# Side-chain replacements in a minibinder against a Hyphomicrobiales monooxygenase

Target, a monooxygenase from Hyphomicrobiales (possibly one domain of it): MTTLLQFDFAFDGPWGKDLEPACRELADDIAAQPGLIWKLWGENPVARRSSGVYLFETPEAAEAYIAKHTPRLAAFGVADPGLSRFTLNLPLSRATRAPL

Starting design, a 76-residue minibinder: MKDFIRSIAKGMIEYIGELLKNKEYDIAREEMRFLVKILLNFFTREEIIEIFKEFAAKNPQKGELMELLMEVLKEQ

Structure prediction before any mutation:
């Protein structure tokens, strides 16, 4: 079952173009993660929050990624991220042009 | 930028040290490769060695951390 995953956490920057060089290697590593379809990188500098929204082929692929990424977030200073798991609603997602 | 990258190195060195302490050697190597790839975009090999010496100075796993770093740097 296609799995929607979200990490959501407090983050003090850097933001935007300043973040990109620092996270290029992480982005490349995530892009090679088994079972990942895509990731959206979200940021809110005003609220000082960051978020990743991921689509995985299976819940097992999502769980493997969570196990790998949660300690990395802790190492990056994010010890208690919000974490949400969802089964994807395919008909509604397609109706709203989700890139599936 | 270099200050942010150094803070990542500090946290990752601590995490890899815990992996080595817990005998998670395959994961520790994978995480060291990941960290070294990040650091090589911002620092020379000599600077990376000094960063590890600084942040692992009081780590009980210092010997294993430095040995693993040198092995991974040879792969690059």
């Amino acid at each position: 079952m296609t799995t929607l995953l979200q990490f959501d956490f407090a983050f003090d920057g850097p933001w935007g173009k300043d973040l990109e060089p620092a996270c290029r290697e992480l982005a490349d590593d995530i892009a090679a993660q088994p079972g990942l379809i895509w990731k959206l990188w979200g940021e809110n500098p005003v609220a000082r929050r960051s978020s990743g929204v991921y689509l995985f082929e299976t819940p097992e692929a999502a769980e493997a990624y969570i196990a790998k990424h949660t300690p990395r977030l802790a190492a990056f200073g994010v010890a208690d991220p919000g974490l949400s798991r969802f089964t994807l609603n395919l008909p509604l997602s397609r109706a709203t042009r989700a890139p599936l | 930028m270099k200050d942010f990258i150094r803070s990542i190195a500090k946290g990752m060195i601590e995490y890899i040290g815990e992996l080595l302490k817990n005998k998670e050697y395959d994961i520790a190597r994978e995480e060291m490769r990941f960290l070294v790839k990040i650091l090589l975009n911002f620092f020379t090999r000599e600077e990376i060695i000094e960063i590890f010496k600084e942040f692992a100075a009081k780590n009980p796993q210092k010997g294993e951390l430095m040995e693993l770093l040198m092995e991974v740097l040879k792969e690059q």

The site is mostly helical. One stretch of the target runs from D18 to D29, mixing nonpolar P21, A22 and L26 with acidic residues such as E25. Another carries basic K68 and R72 alongside P71, A75 and F76, and a loop adds F11 and P14. The binder faces this surface with its N-terminus and its first two helices.

All structures and outcomes here are computed predictions, and none has been tested in the laboratory. Each replacement is made in the binder, on the best design so far, and is compared with that design.

## 1. G11L

G11L, in helix 1, makes predicted binding much weaker. The glycine only grazes target A75. Leucine rests against that residue, but binder M12 and F34 both lose contact with target F76. The added bulk probably keeps the helices from seating closely, so one new contact costs others nearby.

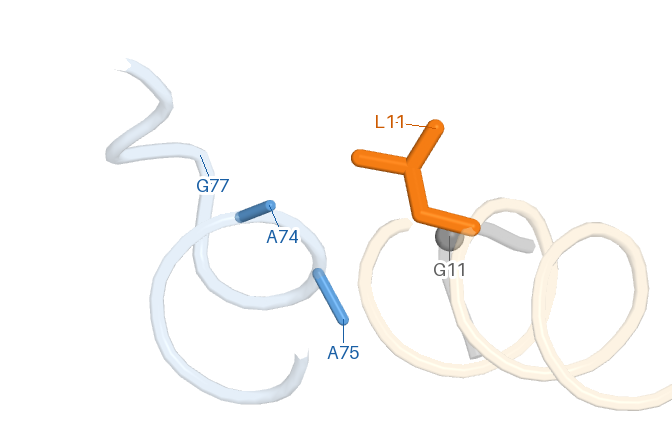
G11L near target A74, A75 and G77, with the old side chain in gray, the new one in orange and target residues in blue. Only one of the repeated predictions is pictured each time, with dashes for its possible hydrogen bonds; the discussion ignores those that don't recur across predictions.

## 2. N41L

With N41L, in helix 2, computed binding goes down sharply. The asparagine forms a hydrogen bond to target E25, whereas leucine can only lie against it. A branched, greasy side chain is likely a poor neighbor for a carboxylate, since it displaces water and offers no polar partner in return.

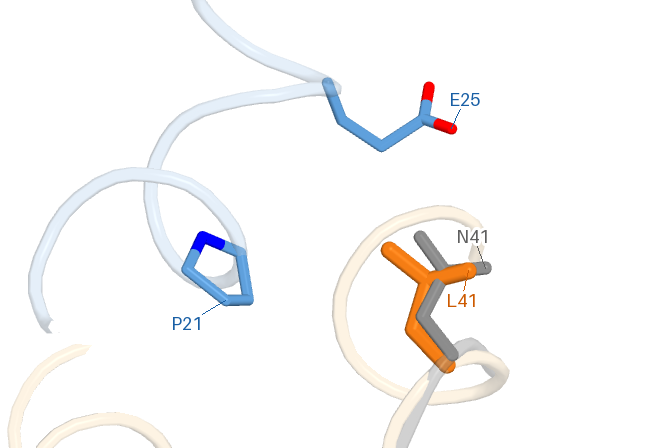
N41L with target P21 and E25.

## 3. M12F

M12F, in helix 1, is predicted to be harmless but brings no gain, so methionine stays. The ring keeps methionine's contacts with target A75 and F76 and also reaches R72. Meanwhile, binder F34 loses target F76 and picks up E25. These gains and losses may roughly cancel.

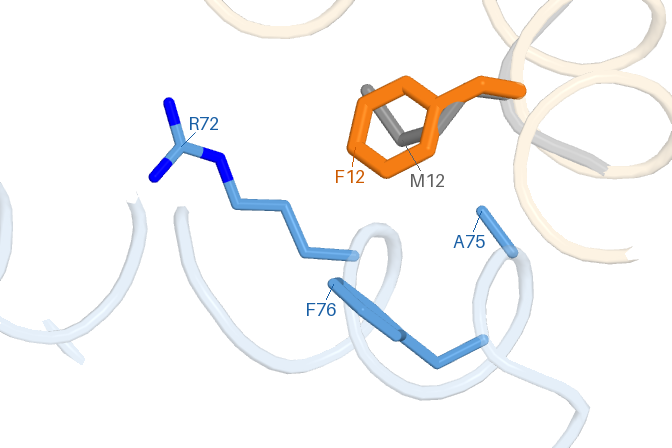
M12F beside target R72, A75 and F76.

## 4. K37G

Predicted binding is weaker with K37G, in helix 2. Lysine lies along target E25, which glycine hardly reaches. The replacement also removes a positive charge near an acidic patch and puts a flexible residue into a helix, and either change could add to the loss.

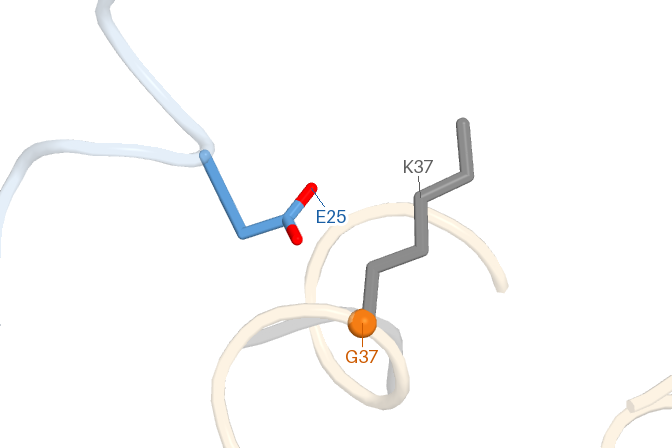
K37G opposite target E25.

## 5. F42M

F42M, in helix 2, is inferior by the score. Phenylalanine sits against target P21 and A22, while methionine finds no lasting contact. A broad, rigid ring seems to cover these small nonpolar residues better than a flexible chain does.

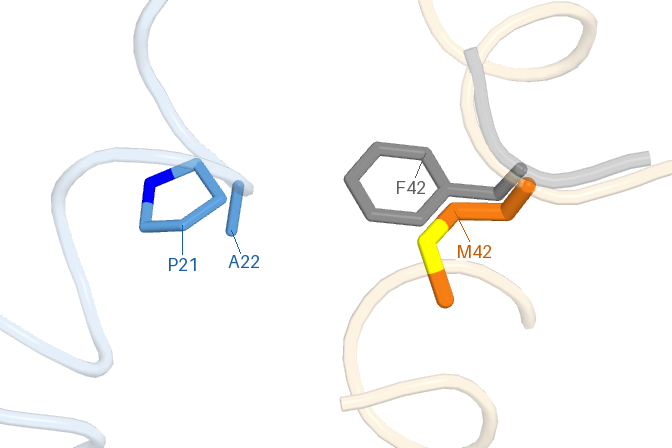
F42M with target P21 and A22.

## 6. E30S

E30S, in helix 2, leaves computed binding about level and is not kept. Glutamate forms a salt bridge with target K68, and serine has no consistent partner on the target. The bridge apparently contributes little, as is common when water can solvate both charges.

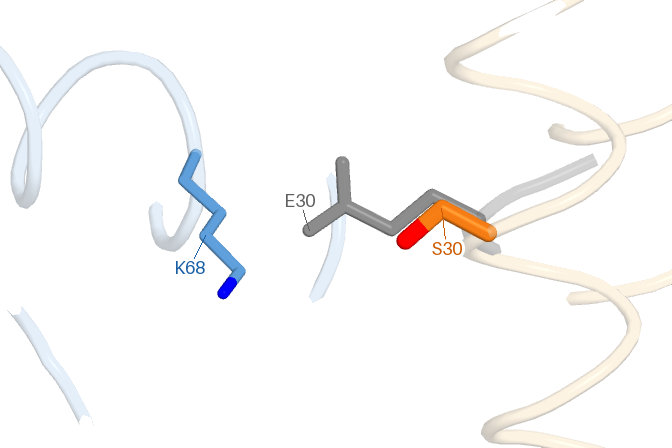
E30S near target K68.

## 7. N41D

Predicted binding is essentially unchanged by N41D, and asparagine is retained. The hydrogen bond to target E25 gives way to two negative charges close together. That would normally be unfavorable, so the contacts do not explain the tolerance. Taken with N41L, the result suggests that a small polar side chain matters more here than this particular hydrogen bond.

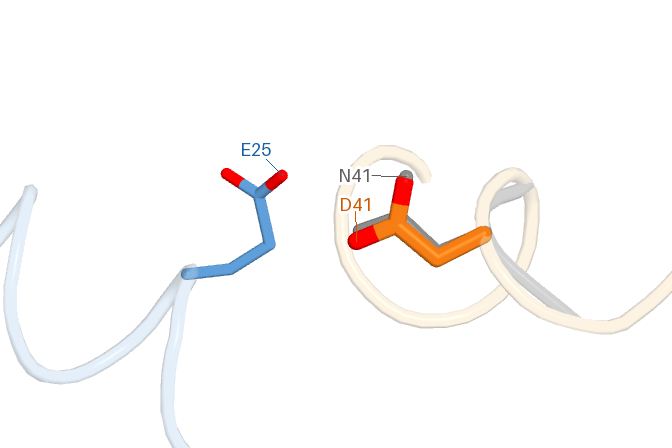
N41D next to target E25.

## 8. F34L

With F34L, in helix 2, predicted binding is stronger, and this becomes the best design so far. Phenylalanine spans target L26, D29, R72 and F76. Leucine keeps L26 and R72, gives up the other two and adds target E25. Farther away, binder M1 gains a contact with target P14. The smaller hydrophobic side chain may fit more easily between the target's two helical stretches, letting the binder settle differently.

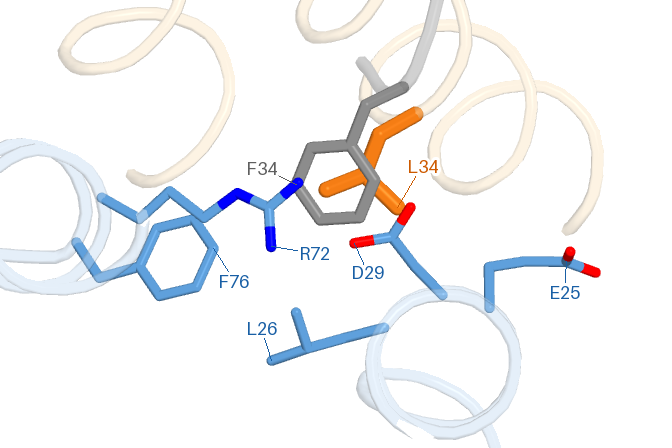
F34L among target E25, L26, D29, R72 and F76.

## 9. F42L

F42L, made on the design carrying F34L, is predicted to be harmful. Like methionine, leucine fails to hold the ring's contacts with target P21 and A22. Binder M1 also loses target P14, and binder N41 loses its hydrogen bond to target E25. With two nonpolar substitutes falling short, the ring's shape and reach appear to matter beyond hydrophobicity alone.

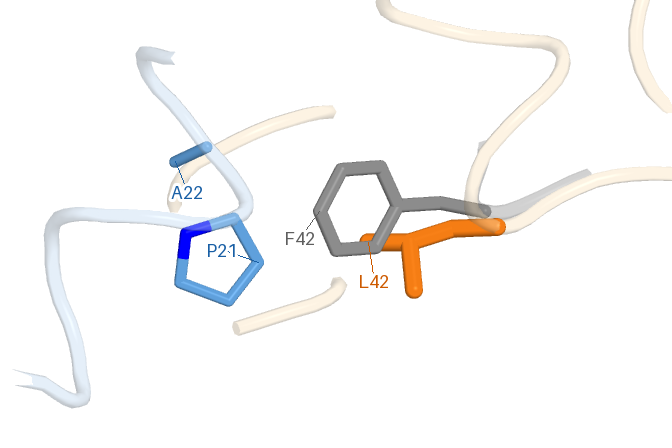
F42L near target P21 and A22.

## 10. K23R

K23R, in the loop after helix 1, makes no real difference to computed binding and is not carried forward. Neither lysine nor arginine is in regular contact with the target. A neutral result is unsurprising for a replacement that preserves charge outside the interface.

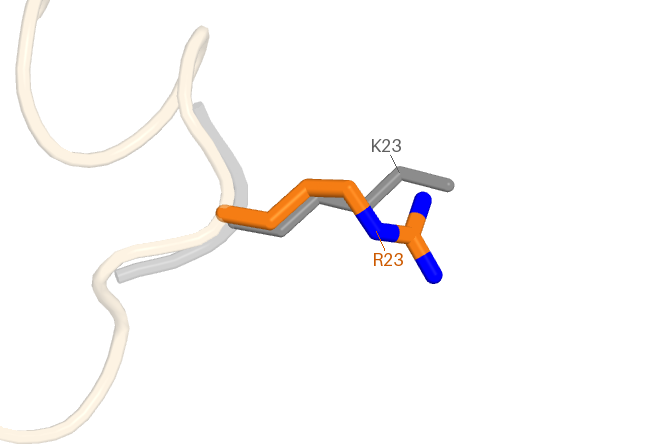
K23R, with no target residue close enough to be drawn.

## 11. I38P

I38P, in helix 2, is far inferior by the score. Proline touches target E25 as isoleucine does, and binder F4 gains target L19. However, binder M1 and F42 both lose target A22, and the hydrogen bond from binder N41 to target E25 disappears. Proline lacks the backbone NH that a helix uses for hydrogen bonding, so it probably distorts a segment carrying several interface residues.

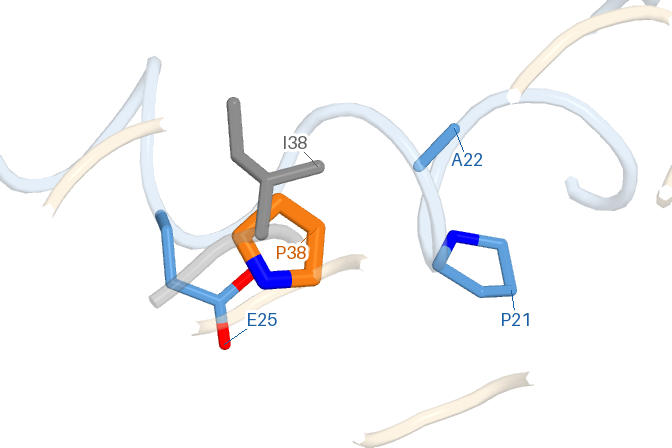
I38P with target P21, A22 and E25.

## 12. K37N

Computed binding goes down with K37N. Both side chains lie against target E25, so the contacts alone do not account for the drop. Asparagine, like glycine, is shorter than lysine, uncharged and less inclined to form a helix. Any of these could explain both results at this position.

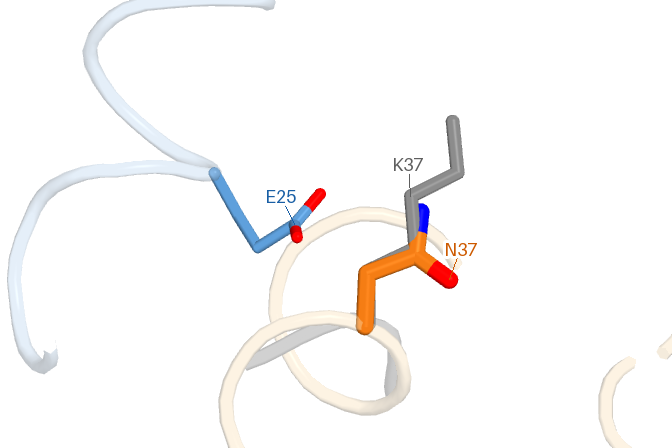
K37N beside target E25.

## 13. I38M

I38M is predicted to be helpful, and it joins F34L in the best design so far. Isoleucine rests against target E25, whereas methionine only brushes A22 and E25. Binder F4 gains target L19, and binder M1 loses target A22.

Those two shifts also occur with I38P, so they cannot by themselves explain the gain. One possibility is that unbranched methionine eases crowding near target E25 while supporting the helix, which proline cannot do.

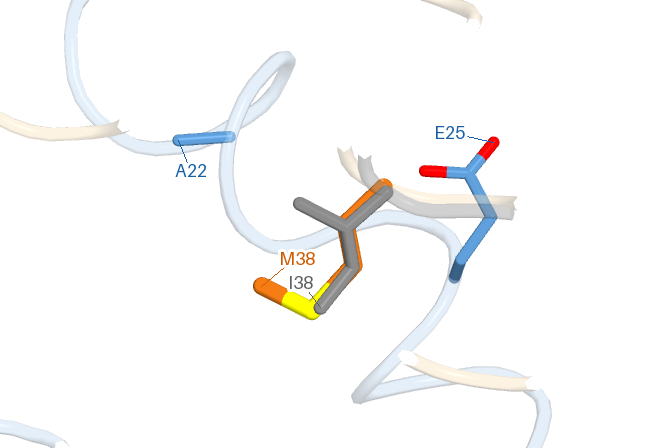
I38M near target A22 and E25.

## 14. E54K

E54K, in helix 3, is about even by the score, so glutamate stays. Neither residue makes a persistent contact with the target, which likely explains why even a charge reversal has so little effect.

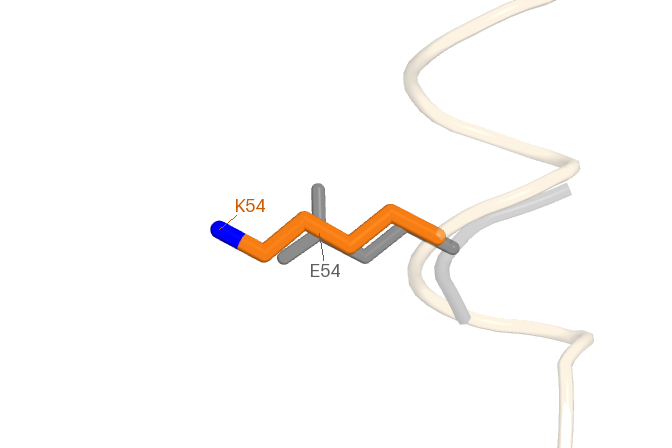
E54K, with no target residue within drawing range.

## 15. D26E

Computed binding holds steady with D26E, in helix 2, and the replacement is not adopted. It lengthens the side chain by one methylene and keeps the charge. Although this helix supplies much of the interface, neither acid at this position engages the target in a sustained way.

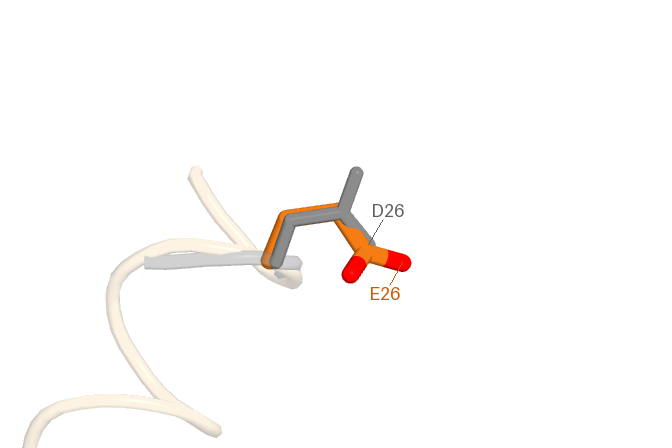
D26E in the binder, with no target residue near enough to show.

## 16. L34A

Predicted binding is much weaker with L34A. Leucine fits against target E25, L26 and R72, but with alanine the binder can no longer be placed reliably on the target, so there are no new contacts to interpret. A methyl group is presumably too small to fill the space. Together with F34L, this points to a preferred size between alanine and phenylalanine.

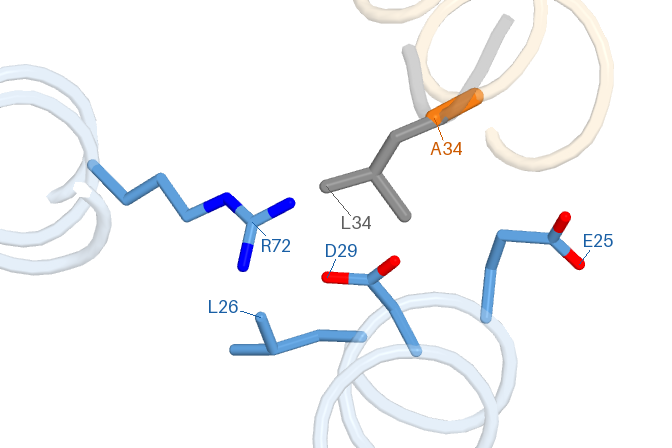
L34A with target E25, L26, D29 and R72.

## 17. F4K

F4K, in helix 1, sends computed binding down. Phenylalanine nestles among target F11, P14, L19 and A22. Lysine keeps only P14 of these and adds a hydrogen bond to the backbone of target G13, while binder M1 loses target D18. The new polar bond apparently does not repay the loss of a ring from this hydrophobic pocket.

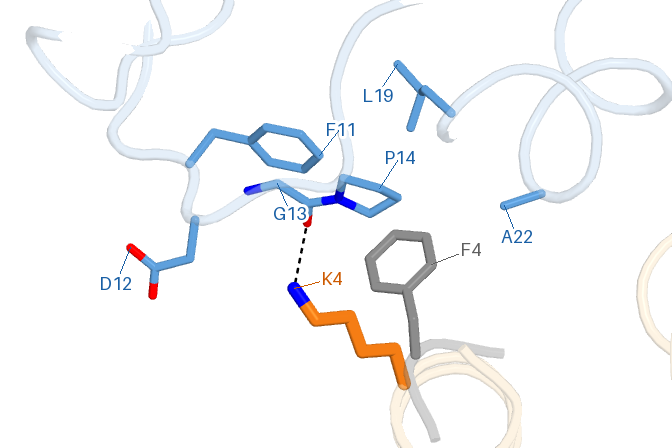
F4K among target F11, D12, G13, P14, L19 and A22.

## The resulting design

The best design overall carries F34L and I38M. Its predicted binding is stronger than that of the starting design, and its interface is modelled with confidence.

Final sequence: MKDFIRSIAKGMIEYIGELLKNKEYDIAREEMRLLVKMLLNFFTREEIIEIFKEFAAKNPQKGELMELLMEVLKEQ

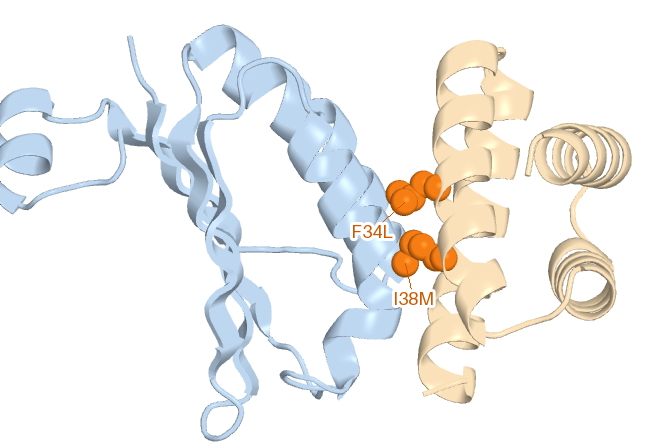
The whole final complex, with the target in pale blue, the binder in pale orange and the side chains changed by F34L and I38M as orange spheres.

## What this target wants from a binder

The predictions favor hydrophobic side chains sized to three places on the target. Binder position 4 suits phenylalanine, in the pocket formed by target F11, P14, L19 and A22. Position 42 also prefers phenylalanine, which covers target P21 and A22 where leucine and methionine do not. Position 34, against target E25, L26 and R72, does best with leucine among the residues tried. Binder M1, I8, M12 and Y15 extend the contact surface, and binder E31 pairs with target R72. Of these, only M12 is varied, and it tolerates phenylalanine.

Around target E25, the predictions favor lysine at binder position 37, flexible methionine at 38 and a small polar residue at 41. In the final model, binder N41 forms its hydrogen bond to the backbone of target P21, another sign that the bond to E25 is dispensable. The salt bridge from binder E30 also appears optional, and the replacements tried at binder positions 23, 26 and 54 hardly move predicted binding.

The changes to avoid most, by these predictions, are bulk at binder G11, proline at 38, leucine at 41 and shrinking position 34 to alanine. Giving up the ring at 4 or 42, or trading K37 for a short neutral residue, carries a smaller but clear predicted cost.